Client: My target is ferrous iron transport protein A, FeoA: MIKKLSELKSGEQGTLSSYGTGGDLELKRHLLGMGFIKGADIEVEKVAPLGDPMQIKVKGYSVCLRKEEARNIDVEV

My starting binder is this nanobody: QVQLQESGGGLVQPGSSLRLSCAASGFTFSSYNMAWVRQAPGKGPEWVSSIFKTGAATWYATSVKGRFSISRDNPSKTLYLQMNSLRPEDSAVYYCARTRPGGGPNDYDYRGQGTQVTVSS

Here is the predicted structure of the unmutated complex.
């Protein structure tokens, strides 16, 4: 099942599937360079009280993304 | 004439908080990703945290996640690191670093002189 990363709640896990065509291309390139790539296991650790930003655990680090960027990222759950 | 000036370090007890600042000049601050890197005596540099040029994403080393928070204020050309729940192993010189375009978290082209953080009981 494919969801947008922005749709996941705290504690949900998935595997990064693909990047959509929207959003900031330079940010996507940087995420790719840091290992936020297809096949990476991710876990949503927390979502801020207003639902933005999201904190996501990846092997070796955590990344906090604004939901407007997370909605352009597909995850397999 | 890229300049990065860190401040806000000090000697504190375990469990304390500190807020580091880094004043940037000599370049278009908002066009660069920024990072904090720390170095303890006798050890190599350790990446701590990075922030995307717009602030839309932040990254944290596992050793500091949940305790440290990186932020930036592009109008004032200032980078920050909020450090909470400090531990003795956080003791180091903390450097503000500019990330080379297209580079990863450890690919810096400039850094400041550093600010000392010492956590001791």
């Amino acid at each position: 099942m494919i969801k947008k990363l922005s749709e996941l709640k705290s504690g949900e896990q998935g595997t990064l599937s693909s990047y959509g065509t929207g959003g900031d291309l330079e940010l996507k390139r940087h995420l790719l360079g840091m290992g936020f790539i297809k096949g990476a296991d991710i876990e949503v650790e927390k979502v801020a009280p207003l639902g933005d930003p999201m904190q996501i655990k990846v092997k070796g680090y955590s990344v906090c993304l604004r939901k407007e960027e997370a909605r352009n990222i597909d995850v397999e759950v | 004439q890229v300049q990065l000036q860190e401040s806000g370090g000090g000697l504190v007890q375990p469990g304390s908080s500190l807020r580091l600042s880094c004043a940037a000049s000599g370049f278009t601050f908002s066009s660069y990703n920024m990072a904090w890197v720390r170095q303890a005596p006798g050890k190599g540099p350790e990446w701590v945290s990075s922030i995307f040029k717009t602030g839309a994403a932040t990254w944290y080393a596992t050793s500091v996640k949940g305790r440290f928070s990186i932020s930036r204020d592009n109008p004032s050309k200032t980078l920050y690191l909020q450090m909470n729940s400090l531990r003795p192993e956080d003791s180091a010189v903390y450097y503000c670093a500019r990330t080379r375009p297209g580079g990863g978290p450890n690919d810096y082209d400039y850094r400041g002189q550093g600010t000392q953080v010492t956590v001791s009981s």

How does it sit on the target?

Consultant: Every structure and binding outcome here is a prediction, with no laboratory measurement behind it. Residues are numbered sequentially along each chain, not by an antibody scheme.

The binder's Thr58 and Tyr60 form backbone hydrogen bonds with Cys64 and Ser62 on a FeoA strand. Between them, Trp59 of CDR2 lies against the target's helical Leu27, His30, Leu31 and Met34 and its strand residues Tyr61 and Val63. Also in CDR2, Phe52 rests on target Asp24, Glu26 and Leu27, and Lys53 forms a salt bridge with that glutamate. Asn33 of CDR1 hydrogen-bonds to target His30, while framework Trp47 and CDR3's Pro105 meet target Met34. Framework Lys65 pairs with target Glu45.

Client: With that as the parent, what does serine in place of Thr58 do?

Consultant: Predicted affinity is about the same, so the parent stays. The bond to target Cys64 runs through the backbone and survives the loss of threonine's methyl group. Elsewhere, binder Asn33 loses its hydrogen bond to target His30, at no evident cost.

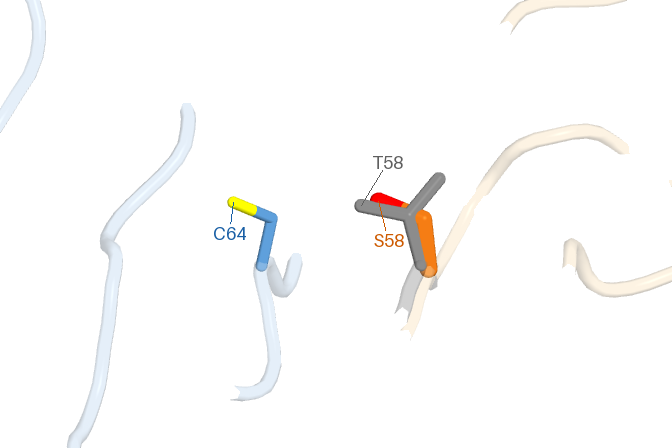
Serine in place of Thr58 beside target Cys64, with the old side chain gray, the new one orange and the target blue. In every panel, a dashed line is a polar contact in that particular model; the text follows the consensus of the predictions, so the two can differ.

Client: And leucine in place of Ala56, in CDR2?

Consultant: That mutant is less likely to bind, by the model. Alanine only grazes target Leu27, Cys64, Leu65 and Arg66. Leucine may be too bulky for the spot, but it yields no reliable pose to confirm that.

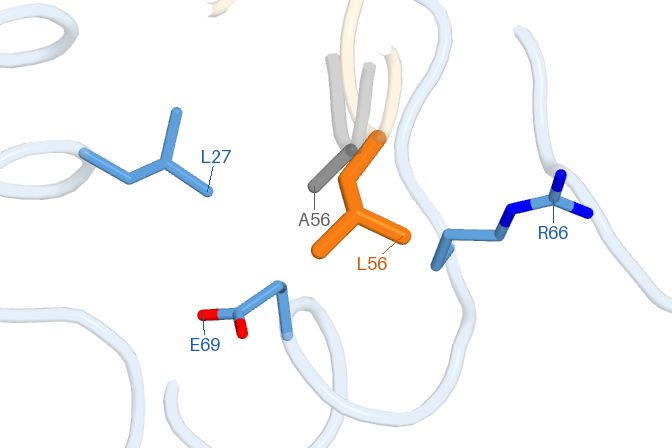
Leucine in place of Ala56, with target Leu27, Arg66 and Glu69.

Client: What about asparagine in place of Phe52, isoleucine in place of Thr58 and alanine in place of Pro105?

Consultant: A large predicted loss, with no trustworthy placement on FeoA. The mutant gives up both the ring lying on target Asp24, Glu26 and Leu27 and the proline against target Met34. Less nonpolar packing is a plausible cause, though no single swap can be blamed.

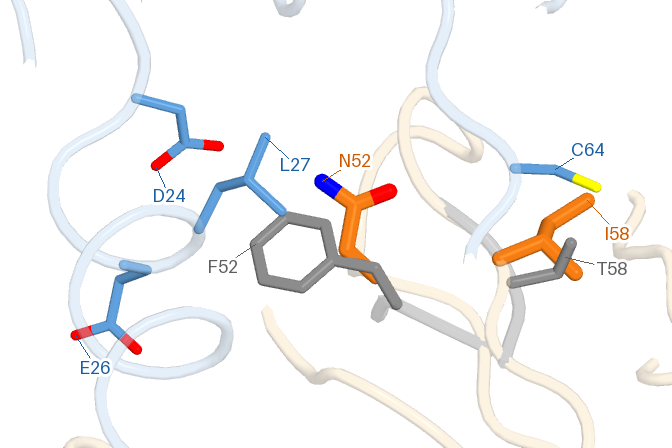
Asparagine in place of Phe52 and isoleucine in place of Thr58, with target Asp24, Glu26, Leu27 and Cys64.

Client: Serine in place of Lys53, serine in place of Ala56 and, in CDR3, proline in place of Gly103?

Consultant: Computed binding holds roughly level, and the swaps are not kept. The salt bridge to target Glu26 disappears, but Ser56 makes a backbone hydrogen bond with target Arg66, and Pro103 leans on target Arg29. The gains may offset the loss.

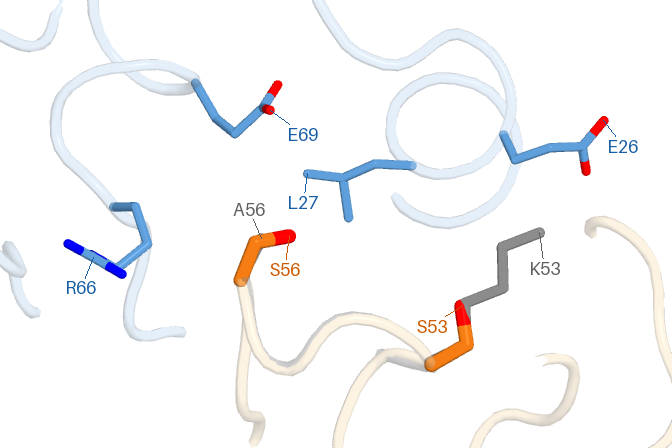
Serines in place of Ala56 and Lys53, with target Glu26, Leu27, Arg66 and Glu69.

Client: How about leucine in place of Phe52, isoleucine in place of Thr58 and arginine in place of Trp59?

Consultant: Predicted affinity is far lower, and no dependable pose emerges. Tryptophan spans a largely hydrophobic patch between FeoA's helix and strand, which a flexible, charged arginine would probably cover poorly. The other swaps could contribute too.

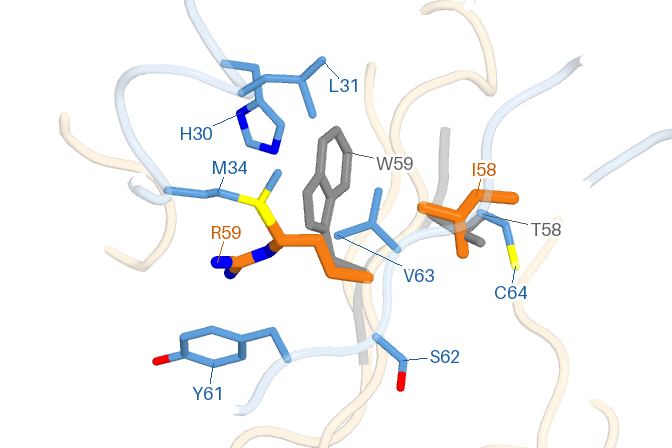
Arginine in place of Trp59 and isoleucine in place of Thr58, with target His30, Leu31, Met34 and Tyr61 through Cys64.

Client: Tyrosine in place of Phe52, serine in place of Thr58 and aspartate in place of CDR3's Gly102?

Consultant: There is little predicted change, so the parent stands. Tyr52 preserves the ring packing and adds hydrogen bonds to target Asp24 and the backbone of target Leu27. Ser58 keeps the strand pairing, Asp102 finds no lasting partner, and binder Trp47 slips off target Met34. Extra hydrogen bonds need not add up to a better design.

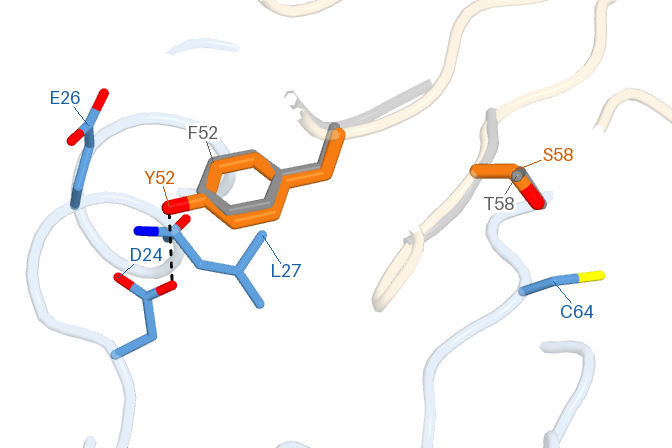
Tyrosine in place of Phe52 and serine in place of Thr58, with target Asp24, Glu26, Leu27 and Cys64.

Client: What does histidine in place of Asn106, in CDR3, do?

Consultant: It is predicted to strengthen binding greatly, and this mutant becomes the parent. Asparagine has no stable contact with FeoA, whereas histidine settles against target Met34, and neighbouring Pro105 now reaches target Gly33. The ring probably covers the methionine better than a small polar amide can.

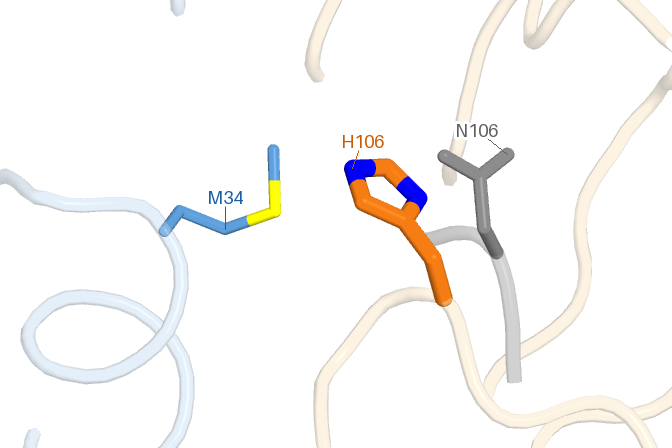
Histidine in place of Asn106, with target Met34.

Client: And aspartate in place of Gly55, in CDR2?

Consultant: Computed binding goes up sharply. Glycine merely brushes Arg66, in a target loop, while aspartate forms a salt bridge with it. Giving that positive charge a partner seems to outweigh a new approach of like charges, binder Lys65 and target Lys57. The parent now carries Asp55 and His106.

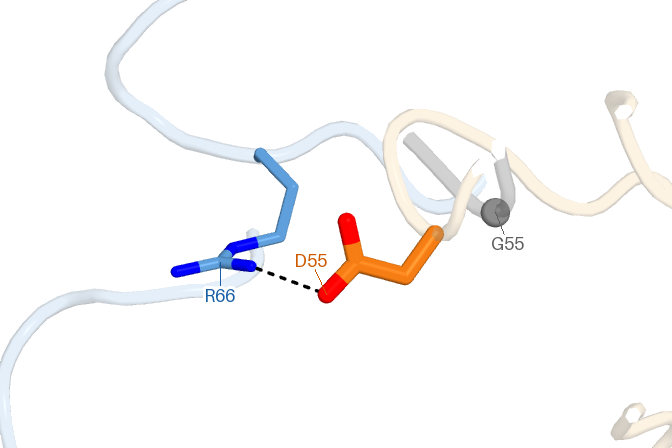
Aspartate in place of Gly55, with target Arg66.

Client: What about tyrosines in place of Phe52, Arg100 and Gly102?

Consultant: The model makes that mutant far less likely to bind. Tyr52 again adds its hydrogen bonds, but in CDR3, Tyr100 makes no consistent contact and Tyr102 only skims target Glu26 and Arg29. Binder Asn33 lets go of target His30, and binder Thr62 loses a hydrogen bond to the backbone of target Tyr61. The bulky CDR3 rings may shift the fit, though their effect is not isolated.

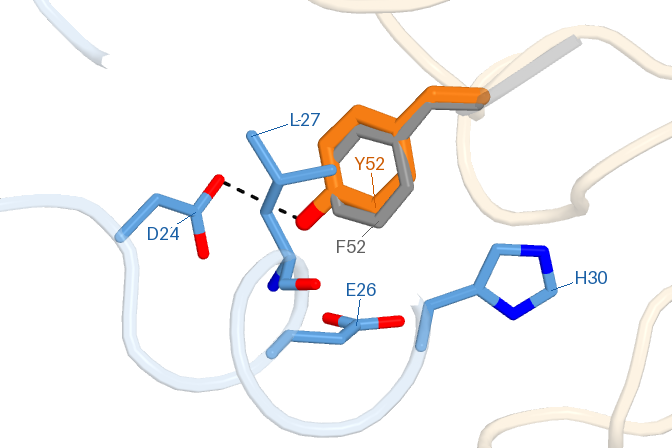
Tyrosine in place of Phe52, with target Asp24, Glu26, Leu27 and His30.

Client: Tyrosine in place of Asn33, in CDR1?

Consultant: That swap is predicted to weaken binding severely. Tyrosine lies against target Glu26 and His30 and bonds to the glutamate's backbone, but asparagine's hydrogen bond to the histidine is gone. Binder Phe52 and Lys53 also lose their packing against target Glu26, suggesting that the large ring crowds them out.

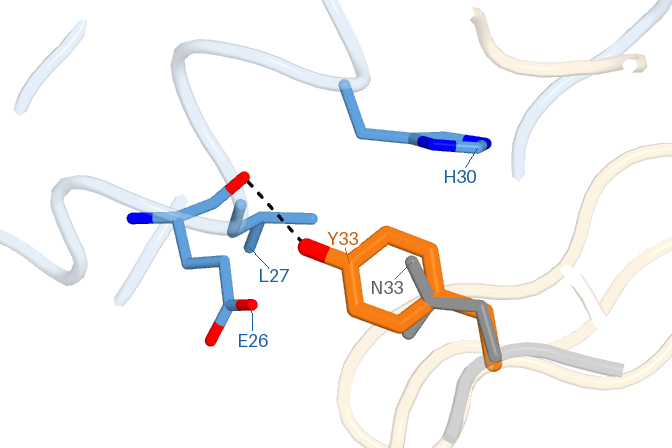
Tyrosine in place of Asn33, with target Glu26, Leu27 and His30.

Client: How does leucine in place of Lys53 fare?

Consultant: Predicted affinity is lower. Lysine both lies along target Glu26 and pairs with its charge, while leucine hardly reaches it. The missing salt bridge is the likely cost. The earlier mutant with serine here holds level without it, but has other swaps that may compensate.

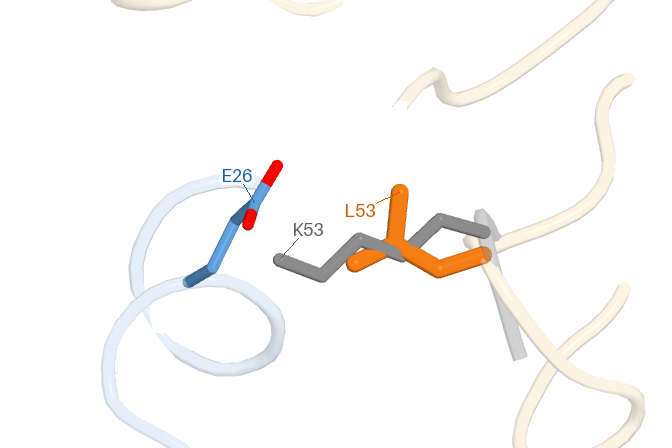
Leucine in place of Lys53, with target Glu26.

Client: Asparagine in place of Pro105?

Consultant: Computed binding goes down steeply. In this parent, proline fits against target His30, Gly33 and Met34. Asparagine still meets the methionine and hydrogen-bonds to the histidine, yet binder Trp47 and Trp59 both come away from target Met34. Proline's rigidity may hold CDR3 in a shape that supports the whole cluster.

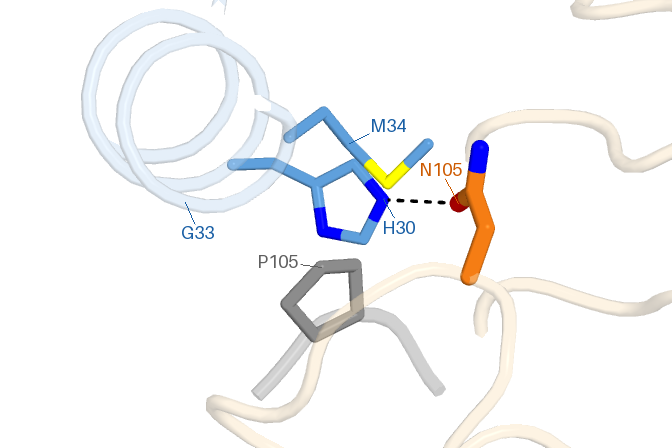
Asparagine in place of Pro105, with target His30, Gly33 and Met34.

Client: And leucine in place of Ala57, in CDR2?

Consultant: A heavy predicted loss. Alanine makes only glancing contact, while leucine presses against target Leu27, Leu31, Val63 and Leu65. That looks like a good hydrophobic match, but binder Asn33, Trp47 and Phe52 lose packing against target His30, Met34 and Asp24, respectively. The larger side chain may act as a wedge.

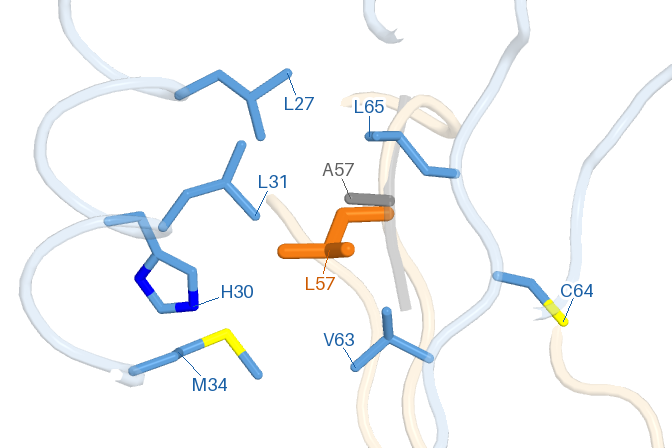
Leucine in place of Ala57, with target residues including Leu27, Leu31, Val63 and Leu65.

Client: Leucine in place of Asn33, lysine in place of Phe52 and tryptophan in place of Gly103?

Consultant: By the model, this mutant is much less likely to bind, and its position on FeoA is uncertain. It removes a hydrogen-bond partner of target His30, trades the ring on target Leu27 for a charge and adds bulk to CDR3. Any of these could matter.

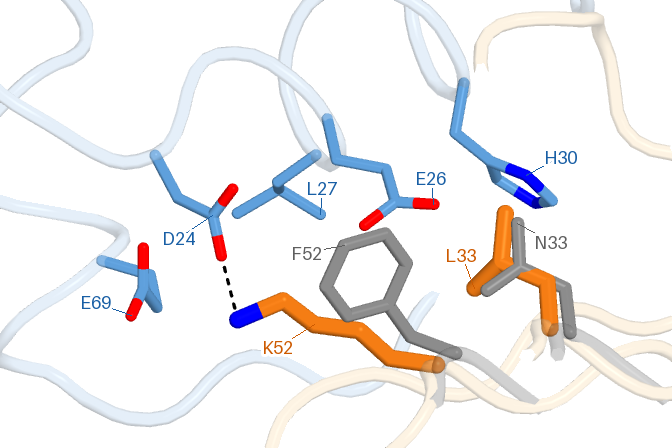
Lysine in place of Phe52 and leucine in place of Asn33, with target Asp24, Glu26, Leu27, His30 and Glu69.

Client: What about glutamine in place of Gly103?

Consultant: Predicted affinity is much lower. Glycine has no persistent contact, and glutamine scarcely meets target His30, so direct contacts explain little. However, binder His106 loses its packing with target Met34, as does binder Asn33 with target His30. Loop shape may be responsible, although proline here is tolerated alongside other swaps in an earlier parent.

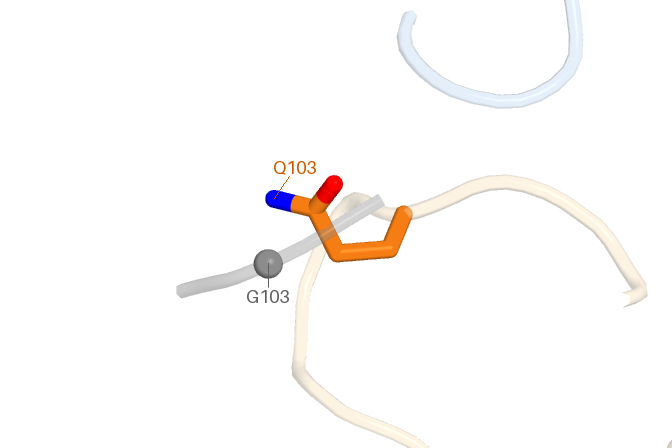
Glutamine in place of Gly103, with the old binder laid onto the new pose and no target residue near enough to draw.

Client: Tyrosine in place of Phe52 with, in CDR3, isoleucine in place of Thr99 and glutamate in place of Gly104?

Consultant: A predicted gain, and all three swaps pass into the parent. Tyr52 adds its hydrogen bonds to target Asp24 and the Leu27 backbone. Unlike threonine, Ile99 rests against target His30, though binder Asn33 stops doing so. Glu104 only grazes target Gly33, and binder Lys65 no longer sits close to target Lys57. The credit cannot be divided, especially as Tyr52 also appears in a level mutant and a much poorer one.

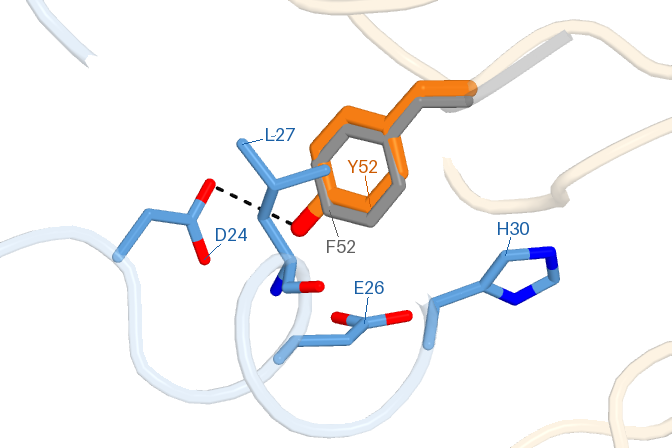
Tyrosine in place of Phe52, shown beside target Asp24, Glu26, Leu27 and His30.

Client: And aspartate in place of Tyr52?

Consultant: It is predicted to weaken binding drastically, leaving no credible pose. Aspartate lacks the ring that covers target Asp24, Glu26 and Leu27, and its negative charge would probably be repelled by those two acids.

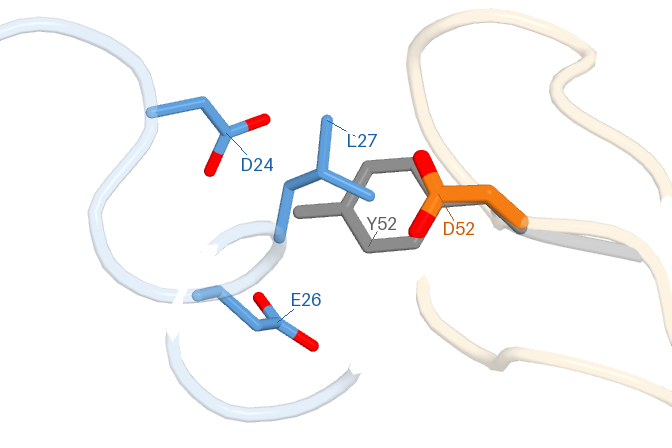
Aspartate in place of Tyr52, laid onto the parent's pose, with target Asp24, Glu26 and Leu27.

Client: Which design ranks highest overall?

Consultant: This one: QVQLQESGGGLVQPGSSLRLSCAASGFTFSSYNMAWVRQAPGKGPEWVSSIYKTDAATWYATSVKGRFSISRDNPSKTLYLQMNSLRPEDSAVYYCARIRPGGEPHDYDYRGQGTQVTVSS

It differs from the start by Tyr52, Asp55, Ile99, Glu104 and His106. Its predicted affinity is far higher, and its interface is modelled with confidence.

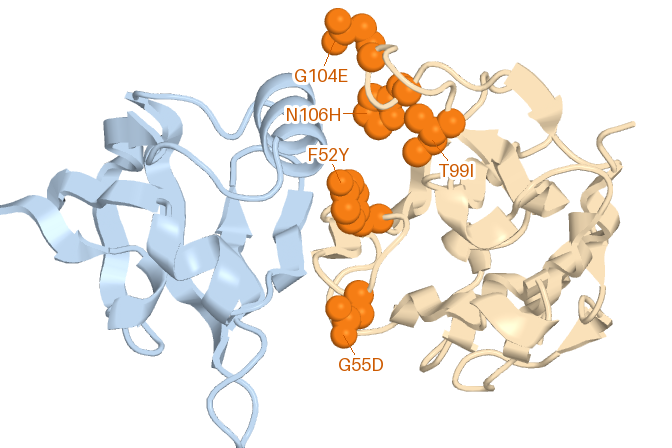
The whole final complex, with FeoA pale blue, the binder pale orange and the side chains that differ from the start as orange spheres.

Client: So what does FeoA want from a binder?

Consultant: The predictions favor a binder that pairs its backbone with FeoA's strand through positions 58 and 60, with threonine or serine at 58, and lays Trp59 across the adjoining hydrophobic patch. Around target Met34, they favor Trp47, a rigid Pro105 and a histidine at 106. Charges should be complementary, with Asp55 facing target Arg66, Lys53 facing target Glu26 and Lys65 facing target Glu45. His106 and Asp55 have the clearest support, each giving a large predicted gain alone. Binder position 52 suits an aromatic ring, and Ile99 offers nonpolar contact with target His30, though its benefit is seen only in combination.

They disfavor an acid at binder position 52, leucine at 53, asparagine at 105, and larger side chains such as tyrosine at 33, leucine at 56 or 57 and glutamine at 103. Added bulk can create contacts and still lower predicted affinity, apparently by disturbing the packing already there.